# Fitting a nanobody to a Cellulomonadaceae toxin

The target was a toxin from Cellulomonadaceae, possibly a single domain of a larger protein. Its binding site combined a helix with neighboring strands and loops, including the N-terminus.

Target sequence: MNIRWTGGADKHGVSREDAVNAMLRHQFRISPFGSSRVPGRAAPDLFIGPGLDGRLLEVMAEVADGRLVVFHVMDARPKILEAARRAQ

Starting nanobody (VHH), 121 residues: EVQLVESGGGLVQPGGSLRLSCAASGSKESDLLMAWYRQAPGKGRELVAGILSQENSFYADSVKGRFTISRDNAKNTLYLQMNSLRPEDTAVYYCAFLGASKKDVLDFSYWGQGTLVTVSS

The two are predicted to dock like this:
Amino acid sequence: MNIRWTGGADKHGVSREDAVNAMLRHQFRISPFGSSRVPGRAAPDLFIGPGLDGRLLEVMAEVADGRLVVFHVMDARPKILEAARRAQ
Amino acid sequence: EVQLVESGGGLVQPGGSLRLSCAASGSKESDLLMAWYRQAPGKGRELVAGILSQENSFYADSVKGRFTISRDNAKNTLYLQMNSLRPEDTAVYYCAFLGASKKDVLDFSYWGQGTLVTVSS
């Protein structure tokens, strides 16, 4: 899989395929979400969407110039979902 | 509104080949990530292949070496070349896309009609 996965994106036990589905079928996409992690780099996007099994996930990724770097994946937390709803 | 139309499915013998197409209409922006899914009868939907750019693609292990995903950015069309087809590839095939802009967001429950691929001797 040619999407880059960094920053411990795997540590919460969510499969990469579930995270890809959450991005492709997202319920919310917040761009930008927060500030850039690295000076000179774009701030990340937040995706809230279902995994393949229907569980609601939060995925954070840097999205720029045909590049997708996923650095955070887990079950959607209530505070993050609330923040996404406010940002609409 | 963006709409996705899958085509190119059919009945084929094991070992045969098919080329699927997915046309996206109603959007002028380039898509960031495009993918093919499939759903066999009585099973869940499975991610088959995805493409971020023509040189940056990924595949499910079950199709590696047999399927090739590609895209024509000028026509906003996604393809899946399927070779060495097996009975277990029998499914309805669907496409999906993620736009570079959040304005290209489809309703999360949207799926096209799909295109049926039947591999049977």

Residues are numbered sequentially along each chain, without an antibody numbering scheme. All structures and binding effects here were calculated, and only experiments could confirm them.

At the start, binder L33 and framework residues Y37, L47 and W111 lay along the target helix, between V20 and R25. CDR2 met the target's N-terminus, while CDR3 reached target M23, R29 and F47. Each variant was built on the current lead, the best design so far, and compared with it.

## 1. S53G, Q54D and V105R

Binder S53 and Q54 in CDR2 and V105 in CDR3 had no steady hold on the target. Substituting all three rendered the binder more potent in the prediction, and this variant became the current lead.

The pose shifted. G53 grazed target M1 and I3, D54 grazed M1, and R105 remained free. Binder L52 gained a backbone hydrogen bond to target W5 and binder F58 met target E17, although binder L98 left target M23. The reseating may explain the gain, but no one substitution could be credited.

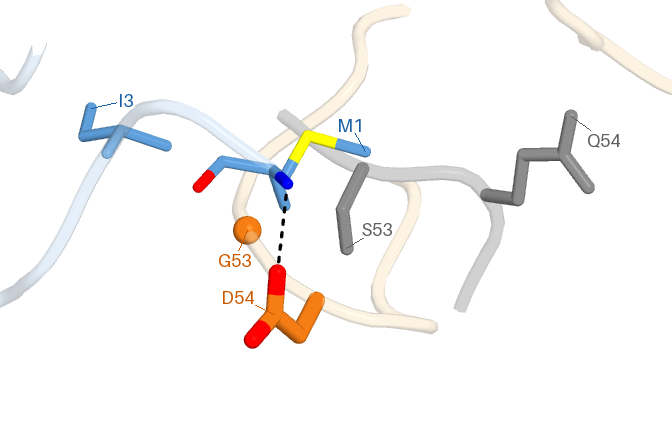
S53G and Q54D near target M1 and I3, with the old binder laid onto the new pose (old side chains gray, new ones orange, target residues blue). Only one of the repeated predictions is pictured each time, with dashes for its possible hydrogen bonds; the description keeps to bonds found in a majority of the models.

## 2. S30T, L52I and L98M

Binder S30 in CDR1 brushed target G66, L52 in CDR2 held its backbone bond to target W5, and L98 in CDR3 rested on target F47. With the three substitutions in place, the binder was predicted to bind more loosely, so the lead stood.

T30 made no steady contact, and I52 leaned on target I3 without the W5 bond. M98 reached target M23 and L24 as well as F47, but that wider reach apparently did not compensate.

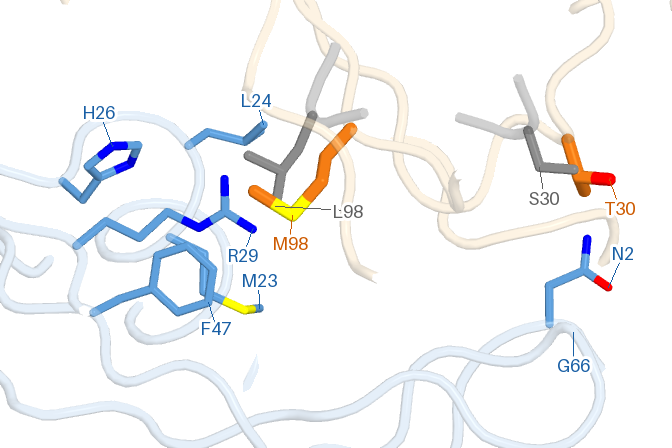
L98M and S30T with target N2, M23, L24, H26, R29, F47 and G66.

## 3. L32Y

Binder L32, in CDR1, lay against target V63, G66, R67 and L68. L32Y seemed to enhance modelled affinity and was carried forward.

Tyrosine kept all those partners except G66. Elsewhere, binder A96, L98 and L106 picked up target L24, M23 and D45, respectively, while binder S109 lost a hydrogen bond to the target L24 backbone. The broad ring probably suited this partly nonpolar surface and helped seat CDR3.

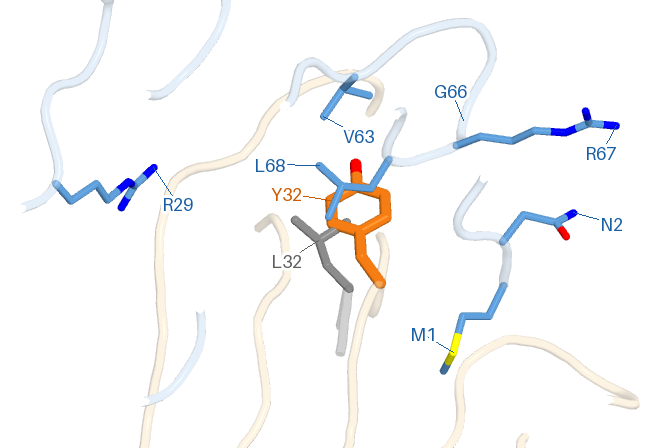
L32Y with target M1, N2, R29, V63, G66, R67 and L68.

## 4. D31I, L52D and S57A

Binder D31 in CDR1 grazed target M1; in CDR2, L52 now rested on target V20 and S57 had no steady partner. The way I see it, this set was a predicted loss for binding, and it was dropped.

I31 only brushed target N2, A57 stayed free, and D52 moved to target I3. Binder L33 and L98 lost target M23 and F47, respectively. Weaker hydrophobic packing was a plausible cause.

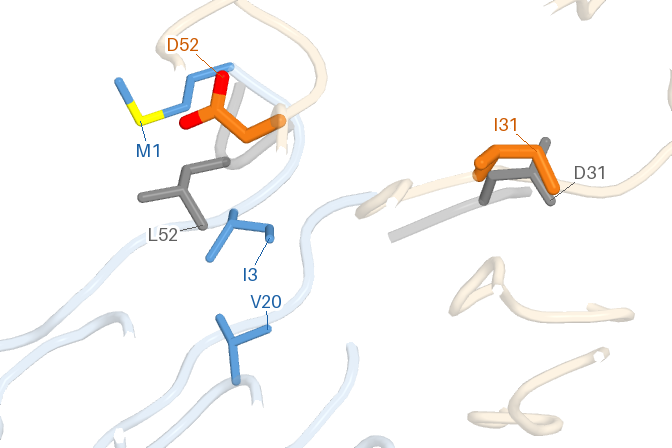
L52D and D31I with target M1, I3 and V20.

## 5. S109G

Binder S109, late in CDR3, made only glancing contact with target H26. S109G rendered the binder far less potent in the model and was discarded.

Glycine still grazed target H26, and binder Y32 and F58 even gained packing, so the contacts did not explain the result. Glycine may have left the loop too flexible.

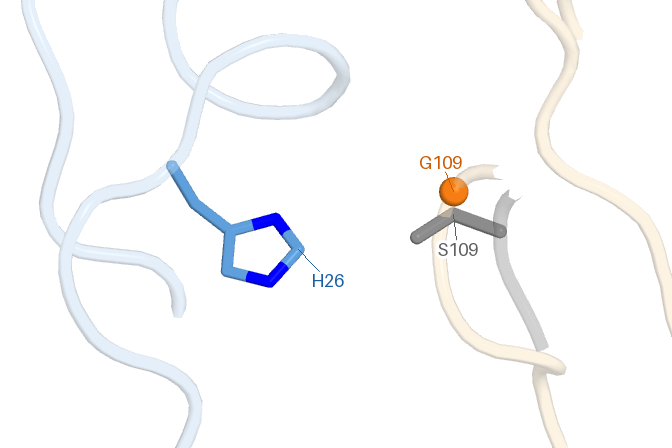
S109G beside target H26.

## 6. F58I and S109A

Binder F58, in CDR2, lay on the target's E17 and L52, while binder S109 grazed target H26. Once both were replaced, the binder was expected to bind more loosely, and the lead was unchanged.

I58 kept target E17 but traded the target's L52 for V20, and A109 brushed target L24. This variant alone could not separate the two effects.

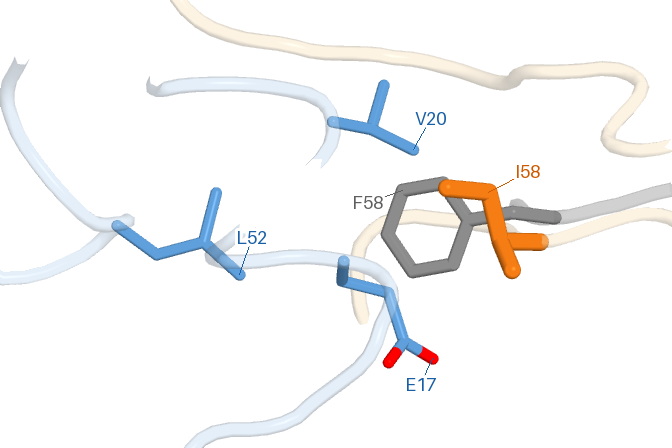
F58I with target E17, V20 and L52.

## 7. S109A

Here only binder S109, with its light touch on target H26, was replaced. S109A seemed to leave predicted affinity intact, and the lead kept its serine.

Alanine skimmed target L24 and H26. The hydroxyl thus appeared dispensable in this background, which pointed to F58I as the likely cost in the previous variant.

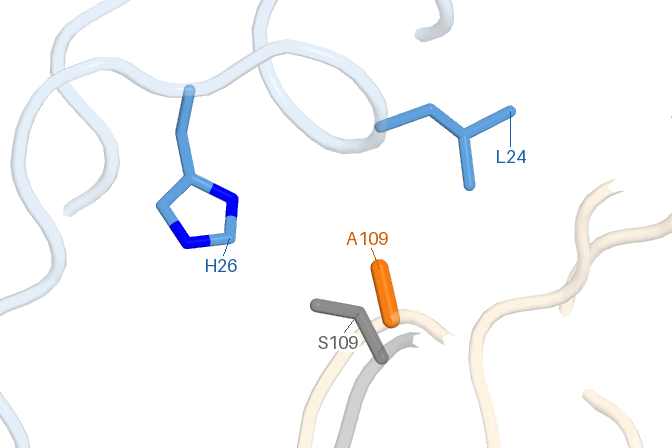
S109A with target L24 and H26.

## 8. D54V and F58K

In CDR2, binder D54 grazed target M1, and F58 covered the target's E17 and L52. I read this pair as a large computed loss for binding, and neither was kept.

The new contacts looked attractive: V54 packed against target M1, and K58 formed a salt bridge with target E17. Like isoleucine, however, lysine lost the target's L52. An exposed ion pair may be a poor trade for an aromatic face, though D54V could have contributed.

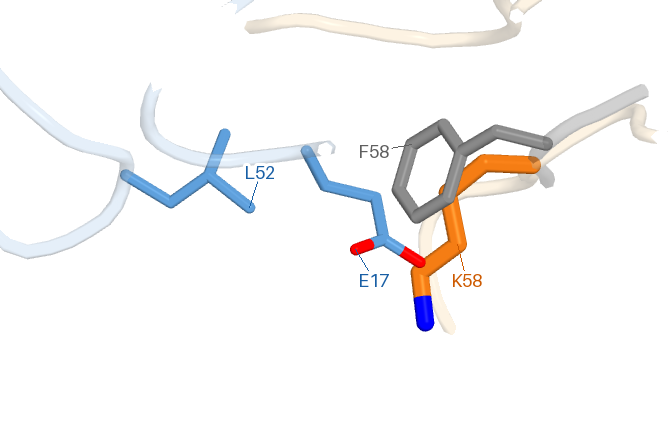
F58K with target E17 and L52.

## 9. D104N, R105I and S109Y

In CDR3, binder D104 hydrogen-bonded to the target G66 backbone, while R105 and S109 brushed target V63 and H26, respectively. The three substitutions rendered the binder much less potent by prediction and were set aside.

N104 lost the bond, and I105 merely grazed target R29. Y109 pressed on target L24 and H26, while binder W111 lost L24. Either the missing bond or crowding by tyrosine could have been responsible.

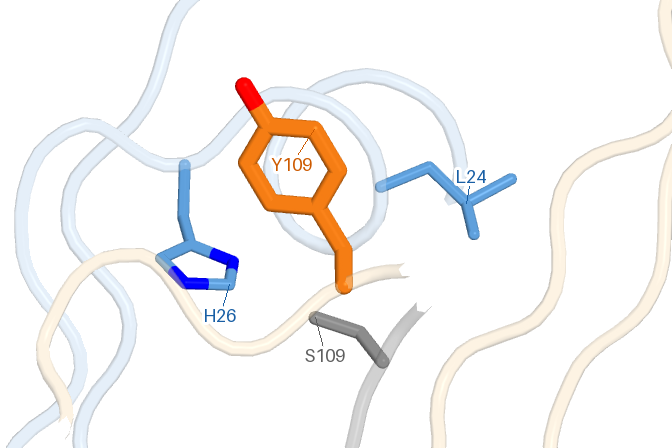
S109Y with target L24 and H26.

## 10. D31L, F58L and L98Y

Binder D31 grazed target M1, F58 lay on the target's E17 and L52, and L98 spanned target M23 and F47. With these substitutions, the modelled binder held the target far more loosely, so the lead stayed.

L31 gained a backbone hydrogen bond to target N2, and Y98 a hydrogen bond to target R29. But Y98 gave up target M23, L58 kept only target E17, and binder L106 left target D45. The added bonds apparently could not replace the lost packing.

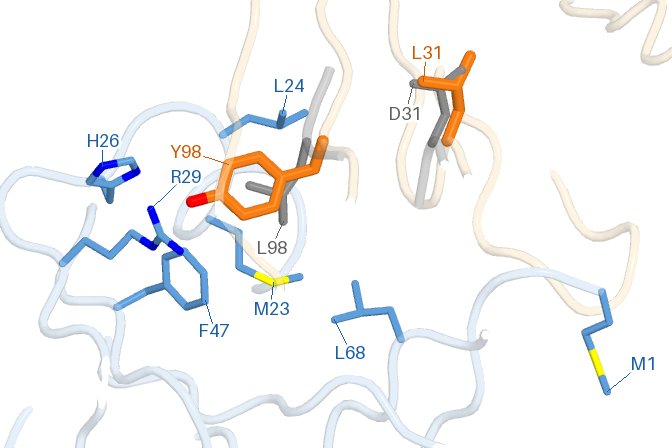
L98Y and D31L with target M1, M23, L24, H26, R29, F47 and L68.

## 11. L52D

Binder L52 rested against V20 on the target helix. On its own, L52D seemed to diminish predicted affinity sharply, and it was not retained.

Aspartate turned to target I3. Binder D54 gained a hydrogen bond to the target N2 backbone, but binder L33, A96 and L98 lost target M23, L24 and F47, respectively. In this background, replacing a hydrophobic contact with a charge probably loosened packing well beyond CDR2.

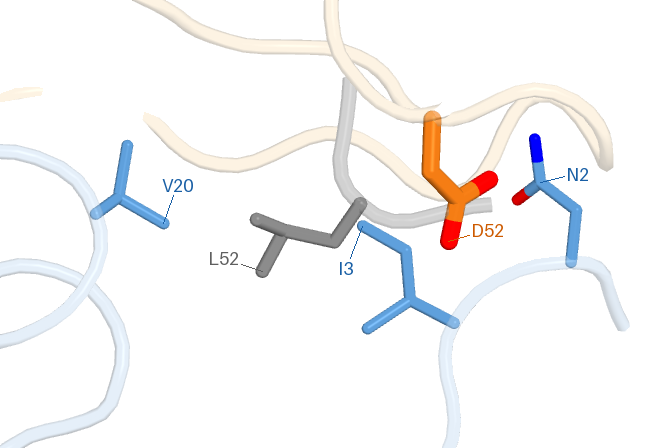
L52D with target N2, I3 and V20.

## 12. D31G, Y32S and L33Y

In CDR1, binder D31 brushed target M1, Y32 covered target V63, R67 and L68, and L33 nestled among target I3, V20, M23 and L24. To my eye, the triple substitution was a predicted loss for binding, and the lead held.

The pose moved. G31 grazed target M1 and N2, S32 packed only on N2, and Y33 retained just target V20 and L24. Binder L98 and L106 both lost target F47. Shrinking one side chain while enlarging its neighbor probably spoiled the fit.

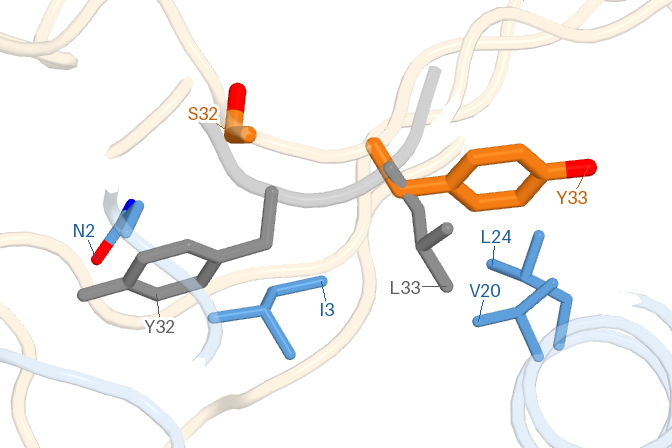
Y32S and L33Y with target N2, I3, V20 and L24, the old binder laid onto the new pose.

## 13. L106Y

Binder L106, in CDR3, made a backbone hydrogen bond to target R29 and packed against target D45, F47 and L68. L106Y rendered the binder less potent in the calculation and was rejected.

Tyrosine kept only a faint contact with target R29, although binder S109 gained packing on target L24. The ring was presumably too large for the space leucine had occupied.

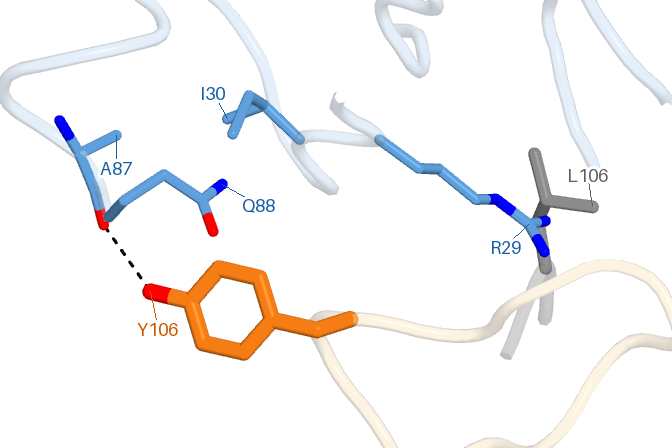
L106Y with target R29, I30, A87 and Q88, the old binder laid onto the new pose.

## 14. D31I, Y32K and L52Y

Binder D31 grazed target M1, Y32 lay over target V63, R67 and L68, and L52 met target V20. Once all three were substituted, binding was predicted to be much looser, and the lead remained.

I31 made a backbone hydrogen bond to target N2. K32 touched target N2 and L68 and bonded to the G66 backbone, while Y52 reached target I3, W5 and R16. Yet binder L33 and L98 both lost target M23, and L98 also lost target F47. Peripheral gains seemingly came at the center's expense.

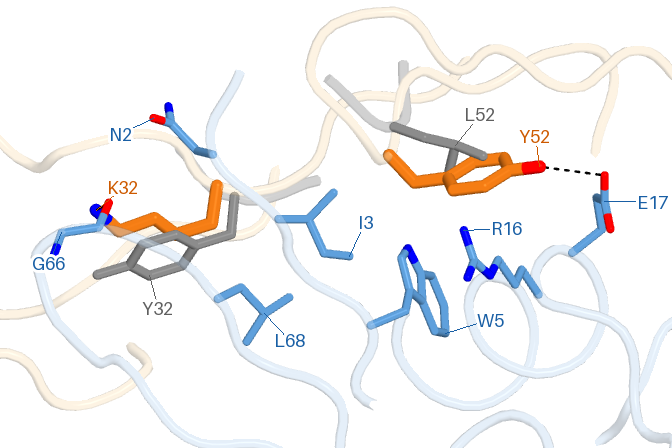
Y32K and L52Y with target N2, I3, W5, R16, E17, G66 and L68.

## 15. D107I and F108D

Binder D107 and F108, neighbors in CDR3, each only skimmed target R29. Together the substitutions seemed to enhance computed affinity, and the variant became the current lead.

I107 packed against target F47 and took over the backbone bond to target R29 from binder L106. D108 hydrogen-bonded to target H26, and binder S109 both packed on target L24 and bonded to its backbone. Binder Y32 and L106 lost target V63 and D45, respectively. Reversing the polar and hydrophobic positions probably matched the surface better, though neither change was tested alone.

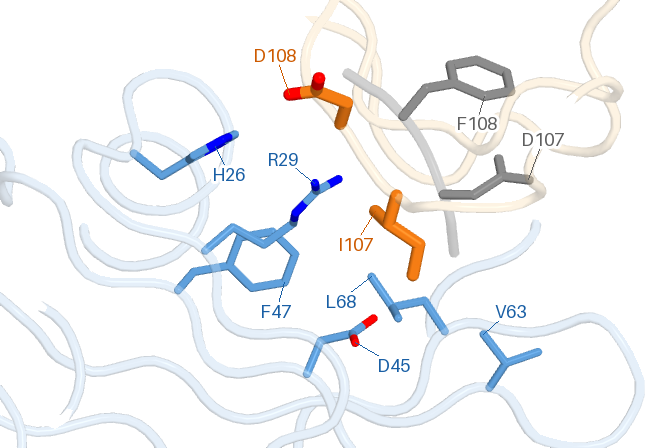
D107I and F108D with target H26, R29, D45, F47, V63 and L68.

## 16. A35I and G53V

Binder A35, at the end of CDR1, brushed target L24, and G53 in CDR2 brushed target M1 and I3. I count this pair as a large predicted loss for binding, and it went no further.

The complex could not be modelled reliably, so there were no new contacts to interpret. Both substitutions added β-branched bulk close to the target, and either might have obstructed the fit.

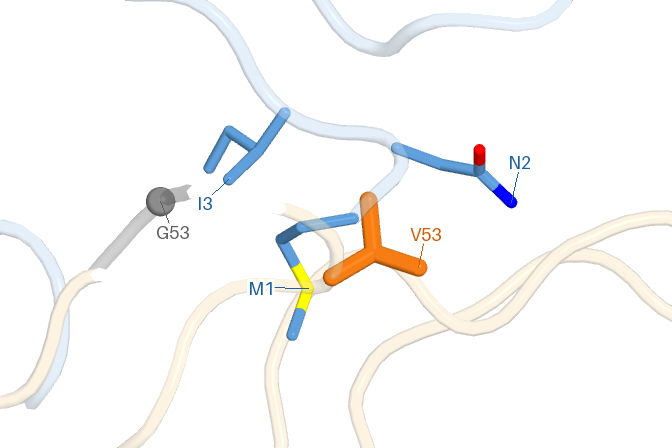
G53V with target M1, N2 and I3, the variant laid onto the earlier design's pose.

## 17. A35L and S109R

Binder A35 grazed target L24, while S109 packed against the same residue and bonded to its backbone. These substitutions rendered the binder far less potent in the prediction, leaving the lead in place.

Again no trustworthy binding arrangement emerged. Both variants that enlarged position 35 had now fared badly, suggesting little room near target L24, although arginine at 109 was an equally plausible culprit.

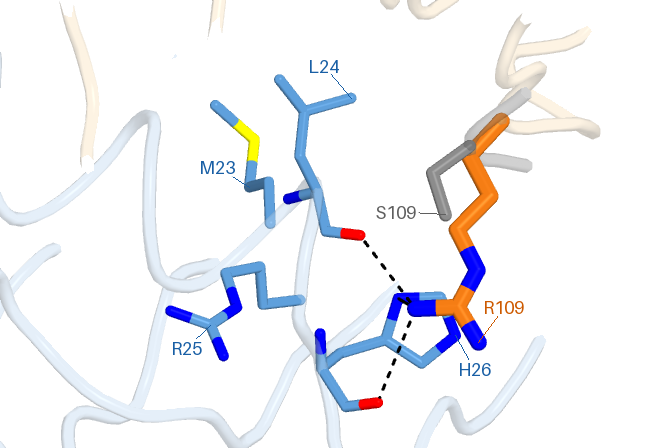
S109R with target M23, L24, R25 and H26.

## 18. L52D, G53R and L106I

Binder L52 contacted target V20 and made a backbone bond to target W5, G53 grazed target M1 and I3, and L106 lay on target R29. With all three replaced, the binder was expected to bind about as before, and the lead was kept.

D52 and R53 both packed on target N2, binder D54 bonded to its backbone, and I106 retained target R29. The penalty for L52D therefore depended on context. The neighboring arginine or the remodelled CDR3 may have offset it.

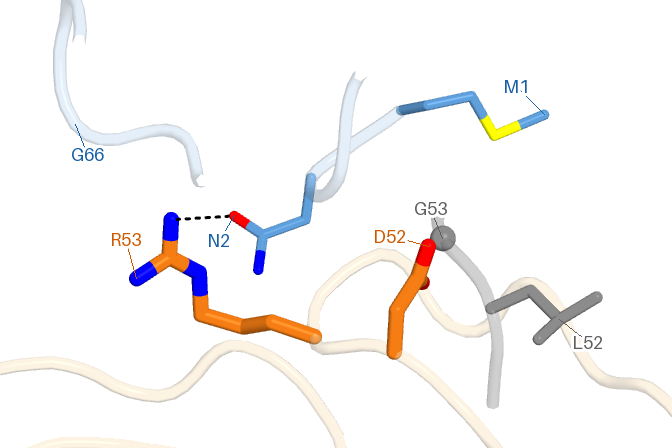
L52D and G53R with target M1, N2 and G66, the old binder laid onto the new pose.

## 19. D54G

Binder D54, in CDR2, lightly touched target M1 and R67. D54G seemed to leave modelled affinity intact and was not adopted.

Glycine still grazed target M1, suggesting that the aspartate side chain contributed little here.

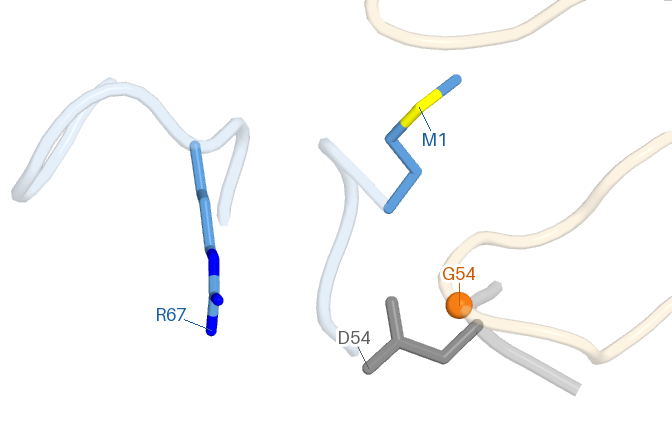
D54G with target M1 and R67.

## What this target wants from a binder

The best design was variant 15, carrying L32Y, S53G, Q54D, V105R, D107I and F108D. It was predicted to bind far better than the starting nanobody, with a confidently modelled interface.

Final sequence: EVQLVESGGGLVQPGGSLRLSCAASGSKESDYLMAWYRQAPGKGRELVAGILGDENSFYADSVKGRFTISRDNAKNTLYLQMNSLRPEDTAVYYCAFLGASKKDRLIDSYWGQGTLVTVSS

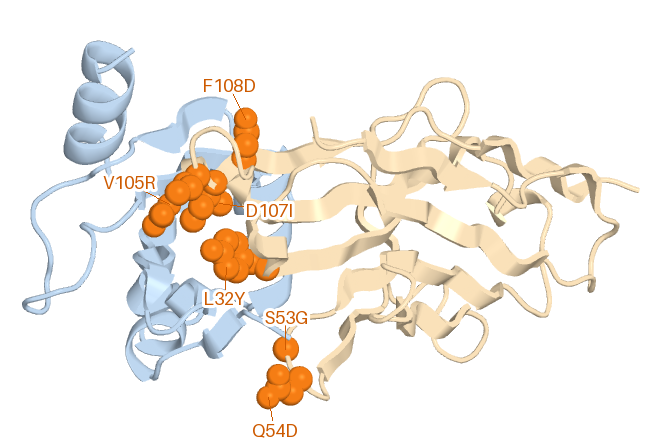
The final complex, with the target pale blue, the binder pale orange and side chains that differ from the start as orange spheres.

The predictions favored hydrophobic cover for target V20, M23 and L24, supplied by binder L33, L52, A96 and L98. Framework Y37 and W111 added packing on target L24 and R25, with Y37 also hydrogen-bonding to target N21. On the flanks, aromatic side chains did best: binder Y32 against target R67 and L68, and binder F58 against target E17.

In CDR3, the models favored an aliphatic residue at 106, a hydrophobic 107 on target F47 with its backbone bonded to target R29, and a polar 108 facing target H26. Position 109 suited a small side chain, serine or alanine, while position 54 accepted aspartate or glycine.

The predictions argued against glycine at binder 109, tyrosine at 106, an uncompensated aspartate at 52 and, less certainly, bulk at 35 or 109 and loss of the ring at 58. New hydrogen bonds or a salt bridge generally did not rescue variants that gave up hydrophobic packing, particularly on target M23 and F47.